# An antibody Fv against a DUF2283 domain-containing protein

The binder covers a largely polar surface of strands and loops, plus a small part of a helix, on a DUF2283 domain-containing protein from an Actinomycetota bacterium.

Target sequence: MRKTFDPDASAIYVYVDENADVTRSVSFCDSISIDFASDSHPVGIEVLAVDEAGVPLDMTQIHHALAKHPFPAGAAELIAQPCAPVANL

Starting Fv: VH: EVKLEESGGGLVQPGGSMKLSCVASGFSSVLALVNWVRQSPEKGLDWVAEIMGSNSNYVTHYAESVKGRFTISRDDSKNSVYLQMNNLRPEDTGIYYCTPLYNNHFYWGQGTLVTVSA VL: DVVMTQTPLSLPVSLGDQASISCRSSQSLVRHGGRTFLHWFLQKPGQSPKLLIYKVSNRASGVPERFSGSGSGTDFTLKISRVEAEDLGVYFCSQNSYETMTFGGGTKLEIK

Backbone model:
Amino acid sequence: MRKTFDPDASAIYVYVDENADVTRSVSFCDSISIDFASDSHPVGIEVLAVDEAGVPLDMTQIHHALAKHPFPAGAAELIAQPCAPVANL
Amino acid sequence: EVKLEESGGGLVQPGGSMKLSCVASGFSSVLALVNWVRQSPEKGLDWVAEIMGSNSNYVTHYAESVKGRFTISRDDSKNSVYLQMNNLRPEDTGIYYCTPLYNNHFYWGQGTLVTVSA
Amino acid sequence: DVVMTQTPLSLPVSLGDQASISCRSSQSLVRHGGRTFLHWFLQKPGQSPKLLIYKVSNRASGVPERFSGSGSGTDFTLKISRVEAEDLGVYFCSQNSYETMTFGGGTKLEIK
């Protein structure tokens, strides 16, 4: 799994499968969406409403989304992990 | 050759119940994401429900107009998808299609007609 | 729900004409990575709908090259370079970029 952070959009994305073609995208709530491959496996998760380090402001809905969908172990930890500042020296 | 066959439609009175079936054959694997979509002259094409495959724990989603009344389900051993419809209303009248999404392609069966009329 | 608006509602043509159908969404269909789940279907008289274009511009299997899709964000177009008799019917756009899948009202392609 790999986490990316877009500070301009205040959004992170966690890739579960970087090579899969996405065939369905579903909004779990206003701040969380999940991308799926054609066989229904999760490809990645996008989380909005993050701080300057790419840490979500609230993990409650993220835990609900991860409980509903079969993400690999460690997904919640990676989502909560601060990102290294790429644009900052 | 891919085939989808919807069945179980018919005439029913308001407040009644009905169960639709969709049987798939000719796909190289068990279907994953499957929709029900209905069509009427008044509303055109109107999405009803989706059920995802086992790789997403069979998650379901419903149109707001059918929540609490309709239940989508599946039996992978029969490569079949079902739509249980309860408390039917005249606005539920239409042709109901089973529409799997497979390799970015939506497939459609011939449809089964549901008529809800007093 | 995302409202899909098609124009025109009816498009009378002569065989061999070019045809253009517009589809607009009430909100952006762009998801992560620029992916846009906007699709076009054709329903010929007496038949079920069939997929024509998926993800804006990809032709489904067996769809002739005279069909092309384009657009981004909220504005999408289906074009037919030279209309043939087999192209007559009702065209629908649809989106599944959100939890609810929604359809346009349809555009009837018919002979003048």
């Amino acid at each position: 799994m790999r986490k990316t952070f877009d500070p301009d959009a205040s959004a992170i994305y966690v890739y579960v499968d970087e090579n899969a073609d996405v065939t369905r995208s579903v909004s779990f709530c206003d701040s969380i969406s999940i991308d799926f491959a054609s066989d229904s496996h999760p490809v990645g998760i996008e989380v909005l409403a993050v701080d300057e380090a790419g840490v979500p402001l609230d993990m409650t809905q993220i835990h609900h989304a991860l409980a509903k969908h079969p993400f690999p172990a460690g997904a919640a930890e990676l989502i909560a992990q601060p990102c290294a500042p790429v644009a900052n020296l | 050759e891919v085939k989808l066959e919807e069945s179980g439609g018919g005439l029913v009175q308001p407040g009644g119940s009905m169960k639709l079936s969709c049987v798939a054959s000719g796909f190289s694997s068990v279907l994953a994401l499957v929709n029900w979509v209905r069509q009427s002259p008044e509303k055109g094409l109107d999405w009803v429900a989706e059920i995802m495959g086992s790789n997403s724990n069979y998650v379901t989603h419903y149109a707001e107009s059918v929540k609490g009344r309709f239940t989508i389900s599946r039996d992978d051993s029969k490569n079949s998808v079902y739509l249980q419809m309860n408390n039917l209303r005249p606005e539920d009248t239409g042709i109901y299609y089973c529409t799997p999404l497979y390799n970015n392609h939506f497939y459609w069966g011939q449809g089964t007609l549901v008529t809800v009329s007093a | 729900d995302v409202v899909m608006t098609q124009t025109p509602l009816s498009l009378p043509v002569s065989l061999g004409d070019q045809a253009s159908i517009s589809c607009r969404s009430s909100q952006s269909l762009v998801r992560h990575g620029g992916r846009t789940f906007l699709h076009w279907f054709l329903q010929k008289p007496g038949q079920s709908p069939k997929l024509l274009i998926y993800k804006v511009s990809n032709r489904a299997s067996g769809v002739p090259e005279r069909f092309s899709g384009s657009g981004s964000g909220t504005d999408f177009t289906l074009k037919i370079s030279r209309v043939e008799a087999e192209d007559l019917g009702v065209y629908f756009c649809s989106q599944n970029s959100y939890e609810t899948m929604t359809f346009g009202g349809g555009t009837k392609l018919e002979i003048k």

Numbering is sequential along each chain and follows no antibody scheme. In the starting design, both chains meet the target strand that carries R24, while heavy CDR-H2 covers the target loop around D39 and S40. All structures and binding outcomes here are computational estimates, and none has been measured.

## 1. Heavy E50D

Heavy E50, in CDR-H2, forms a salt bridge with target R24. Shortening it to aspartate gives a poorer predicted binder, so the starting design remains the current lead.

The bridge survives, while heavy N103 gains a hydrogen bond to target S38 and heavy N104 leaves target T23. The shorter acid may reach the arginine only with less favorable geometry.

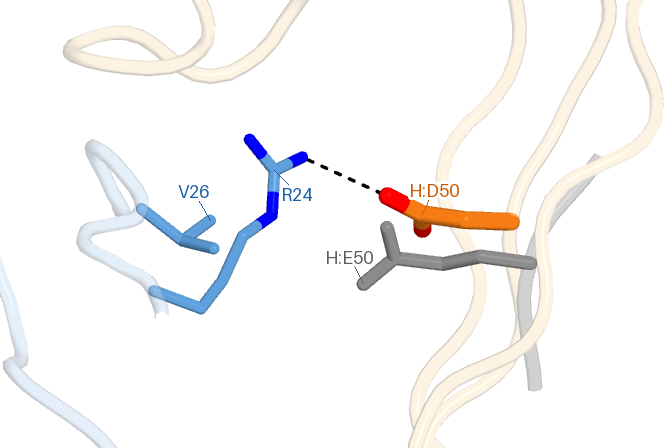
Heavy E50D beside target R24 and V26, with the old side chain gray, the new one orange and target residues blue. These views use one predicted model apiece and draw its polar contacts as dashes; the description keeps to bonds found in a majority of the models.

## 2. Light E99R

Light E99, in CDR-L3, lies against target V26 and hydrogen-bonds to target R24 through its backbone. Reversing its charge is predicted to be severely damaging, and the mutation is dropped.

The variant cannot be placed reliably on the target. Repulsion from target R24 and K68 is a plausible cause.

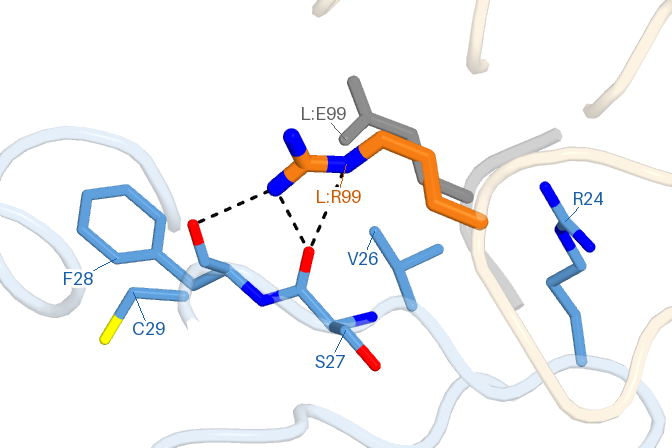
Light E99R with target R24, V26 and S27.

## 3. Heavy N55G

Heavy N55, in CDR-H2, hydrogen-bonds to the side chain and backbone of target D39 and rests against target S40 and H41. Replacing it with glycine is expected to help, and this variant becomes the current lead.

Heavy G55 and S56 now bond backbone to backbone with target D39 and S40, respectively. Farther away, heavy N103 bonds to target S38 and light H32 to target E46, although light R31 loses its bond to target S25. Glycine's flexibility probably lets the two loops fit more closely.

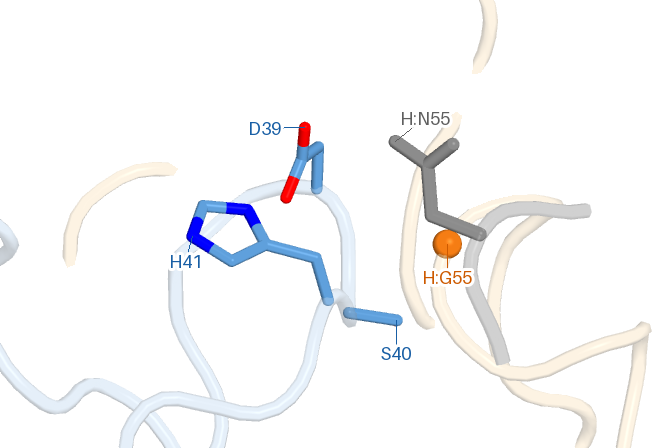
Heavy N55G with target D39, S40 and H41.

## 4. Heavy L33R

Heavy L33, in CDR-H1, sits against target R24. Arginine here is expected to hurt badly, so leucine stays.

No dependable binding arrangement emerges. The mutation likely crowds the target arginine with a longer side chain of the same charge.

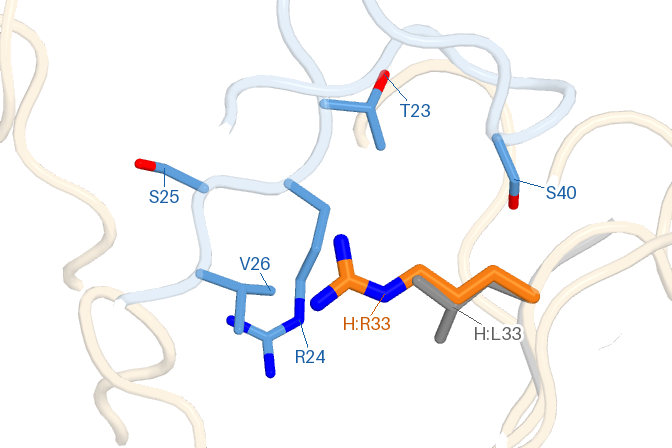
Heavy L33R overlaid on the earlier design's pose, with target T23 through V26 and S40.

## 5. Light R35G

In the current lead, light R35 of CDR-L1 contacts target V22 and forms a salt bridge with target D35. The glycine variant is a poorer predicted binder and is set aside.

Light G35 makes no lasting contact, and nearby light H32 trades packing against target Y13 for target E46. The arginine apparently supplies contacts that added flexibility cannot replace.

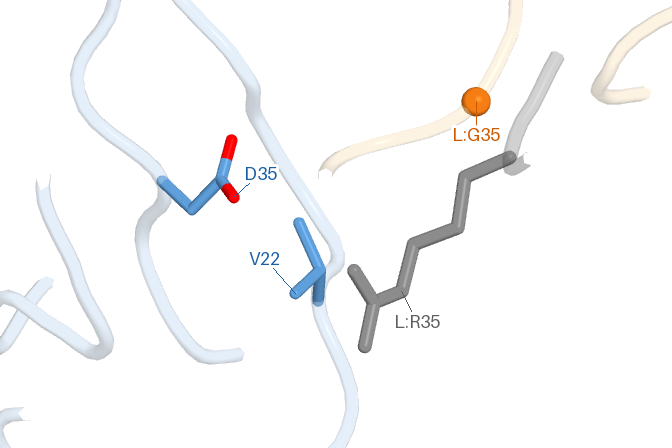
Light R35G with target V22 and D35.

## 6. Heavy M52F/G53S

In CDR-H2, heavy M52 lies against target F36 and S40, and the backbone of heavy G53 bonds to target S40. Together the mutations are predicted to be advantageous, and both enter the current lead.

Heavy F52 keeps the same partners, while heavy S53 adds side-chain hydrogen bonds to target S40 and the backbone of target D39. Aromatic packing and the added bonds could each contribute, but neither mutation is tested alone.

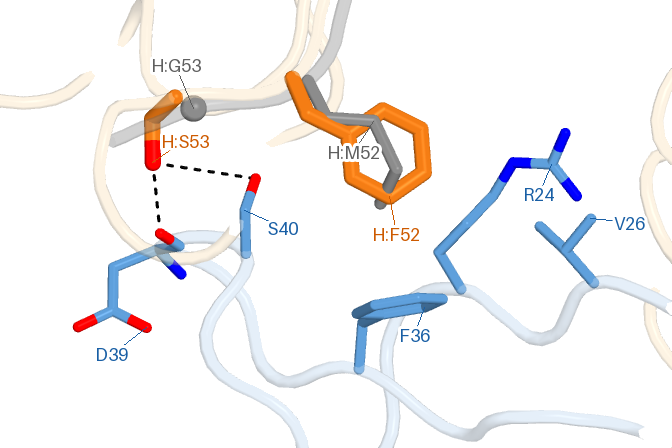
Heavy M52F/G53S with target F36, D39 and S40.

## 7. Heavy S53L/S56R

Heavy S53 hydrogen-bonds to target D39 and S40, while heavy S56 touches target S40 and bonds to target H69. Enlarging both serines yields a much poorer predicted binder, and neither mutation is kept.

Heavy L53 retains only its backbone bond to target S40, and heavy R56 finds no stable partner. The bridge from light R35 to target D35 also disappears. Small hydroxyl groups seem to suit this loop, though the two effects cannot be separated.

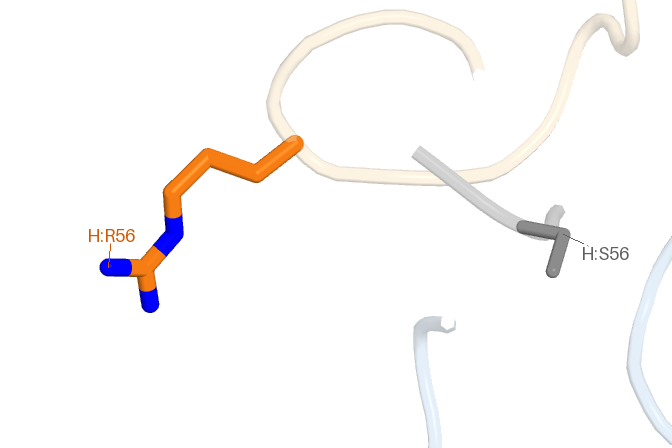
Heavy S56R, with the earlier binder overlaid on the variant's pose.

## 8. Heavy E50K/G55P

Heavy E50 pairs with target R24, and heavy G55 at this stage only grazes target D39 through P42 and P70. The double mutation is predicted to be highly damaging, leaving the current lead unchanged.

The Fv docks differently, with heavy K50 brushing target D8 and heavy P55 holding no consistent contact. Lysine could repel target R24, and proline could distort CDR-H2. Either might explain the shift.

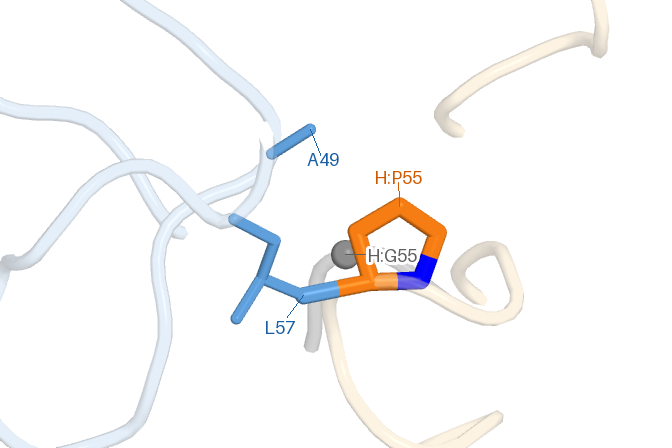
Heavy G55P with target A49 and L57, the earlier binder overlaid on the variant's pose.

## 9. Light N96E

Light N96, in CDR-L3, rests against target R24 and bonds to it through the backbone. Glutamate is expected to hurt and is not adopted.

Light E96 preserves both contacts and adds a salt bridge to target R24, while heavy Y102 loses contact with target S38. The contacts do not readily explain the result. With heavy E50 already pairing with that arginine, burying another acid may cost more than it returns.

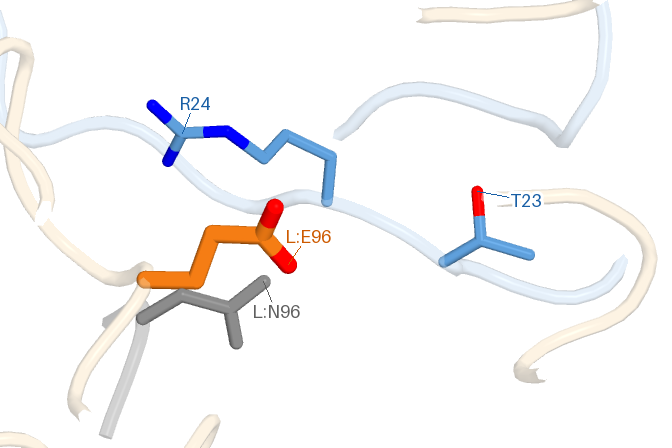
Light N96E with target T23 and R24.

## 10. Light F37Y/S97T

Light F37, in CDR-L1, lies along target V22 through S25, and light S97, in CDR-L3, skims target R24 through S27. This variant is a far poorer predicted binder and is discarded.

Light Y37 contacts only target S25, light T97 remains loosely engaged, and light K55 loses its salt bridge to target D21. The tyrosine hydroxyl may push the ring off the strand, but this pair alone cannot establish that.

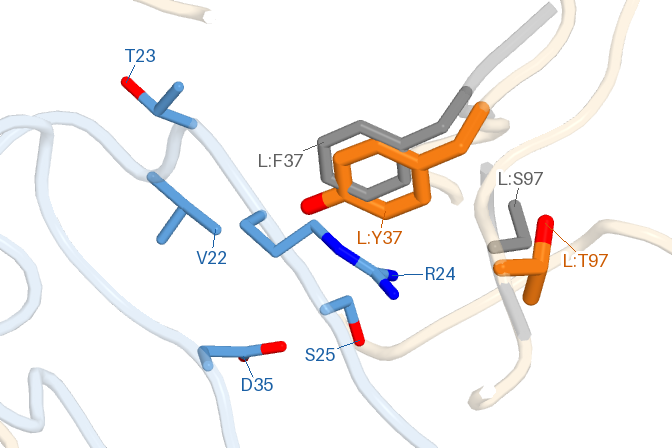
Light F37Y/S97T with target V22 through S25 and D35.

## 11. Light Y98Q

Light Y98, in CDR-L3, hydrogen-bonds to target R24 through its backbone. Glutamine is predicted to be advantageous and joins the current lead.

The backbone bond persists, no new contact appears, and light F37 loses touch with target T23. These contacts leave the gain unexplained.

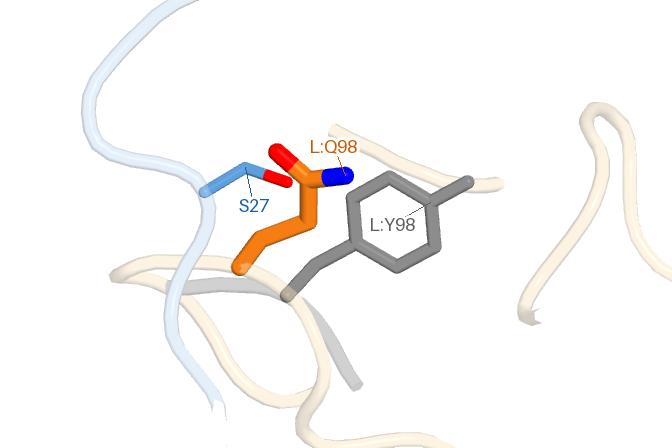
Light Y98Q with target S27.

## 12. Heavy L31K

Heavy L31, in CDR-H1, has no persistent target contact. Lysine is predicted to be tolerated, with about the same binding, and the current lead stands.

Heavy K31 touches target D39 without forming a salt bridge, while heavy G55 and S56 lose their backbone bonds to that loop. The gains and losses may cancel.

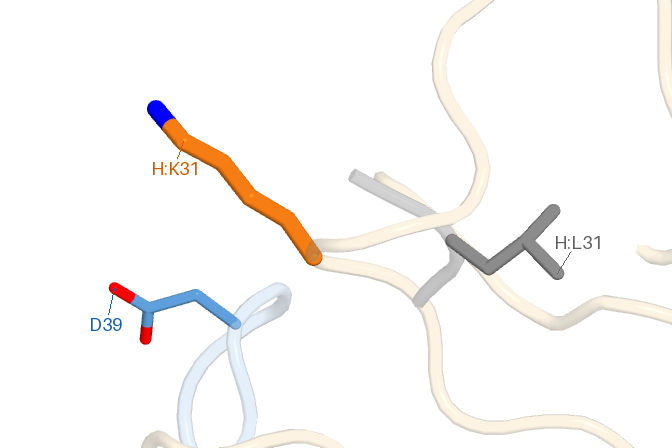
Heavy L31K with target D39, the earlier binder overlaid on the variant's pose.

## 13. Heavy N57D

Heavy N57, in CDR-H2, makes only glancing contact with target P70. Aspartate leaves predicted binding essentially unchanged and is not carried forward.

Heavy D57 has no regular partner, suggesting that this position is too peripheral for the added charge to matter.

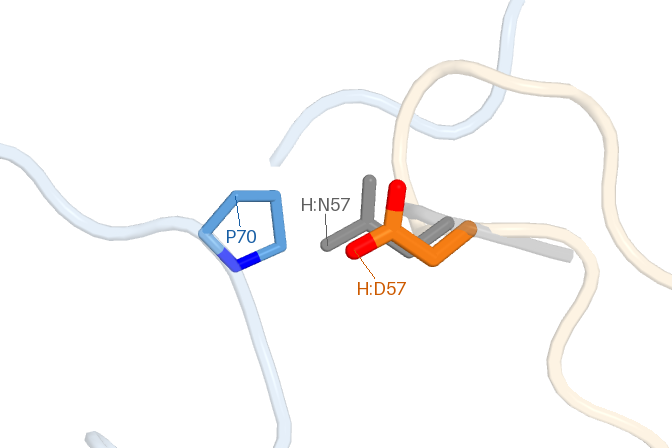
Heavy N57D with target P70.

## 14. Light S97T

In the current lead, light S97 bonds backbone to backbone with target S27. Threonine, now introduced alone, gives a better predicted binder and is kept.

Light T97 retains that bond and adds another from its backbone to target S27, while light F37 leaves target V22. The branched side chain may steady CDR-L3 against the strand. This points to light F37Y as the likelier problem in variant 10, although the background now also includes light Y98Q.

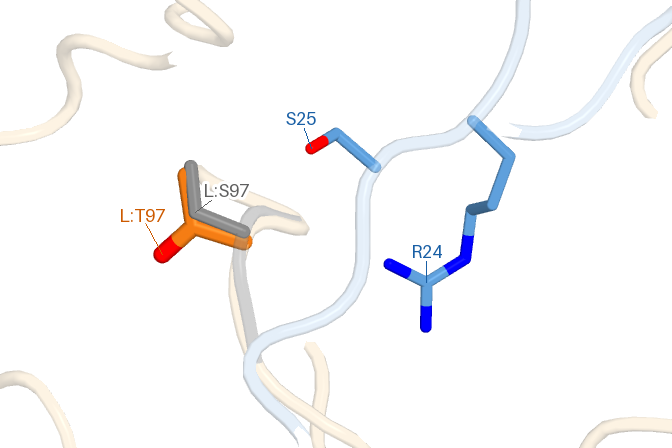
Light S97T with target R24 and S25.

## 15. Heavy L31K

With light T97 in place, heavy L31 lightly brushes target S38 and D39. Lysine is again expected to make little difference, so leucine remains.

Heavy K31 contacts target D39 and light K55 gains a salt bridge to target D21, but heavy S56 loses its backbone bond to target S40. This again looks like an even trade.

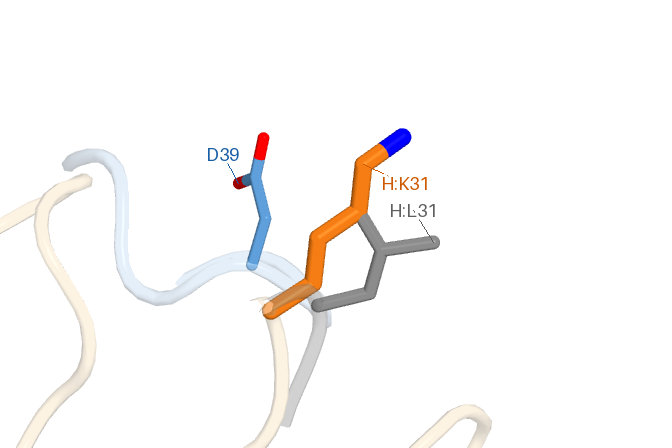
Heavy L31K with target D39.

## The final design and what the target wants

Variant 14 is the best overall and a far better predicted binder than the start, with a confidently modelled interface. It carries heavy M52F/G53S/N55G and light S97T/Y98Q.

Final Fv: VH: EVKLEESGGGLVQPGGSMKLSCVASGFSSVLALVNWVRQSPEKGLDWVAEIFSSGSNYVTHYAESVKGRFTISRDDSKNSVYLQMNNLRPEDTGIYYCTPLYNNHFYWGQGTLVTVSA VL: DVVMTQTPLSLPVSLGDQASISCRSSQSLVRHGGRTFLHWFLQKPGQSPKLLIYKVSNRASGVPERFSGSGSGTDFTLKISRVEAEDLGVYFCSQNTQETMTFGGGTKLEIK

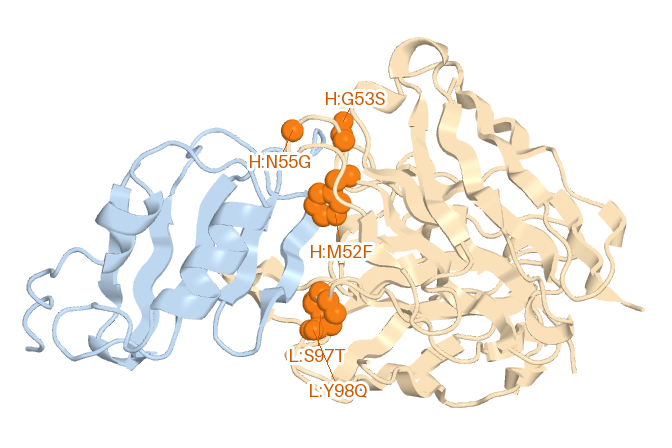
The final complex, with the target pale blue, the binder pale orange and side chains that differ from the start as orange spheres.

The predictions favor an interface centered on target R24, with glutamate at heavy 50 for the salt bridge, leucine at heavy 33 and phenylalanine at light 37 for packing, and backbone bonds from light N96 and Q98. They also favor threonine at light 97 beside target S27, arginine over glycine at light 35 beside target V22, and glutamate at light 99, which ends up paired with target K68.

Around target F36, D39 and S40, they favor an aromatic residue at heavy 52 together with small ones nearby: serine at heavy 53 and 56, and glycine at heavy 55. Heavy 31 and 57 appear indifferent to the mutations tried.

The predictions disfavor added positive charge near target R24, a shorter acid at heavy 50 and an extra acid at light 96. On the less certain evidence of paired mutations, they also argue against bulk at heavy 53 and 56, proline at heavy 55 and tyrosine at light 37.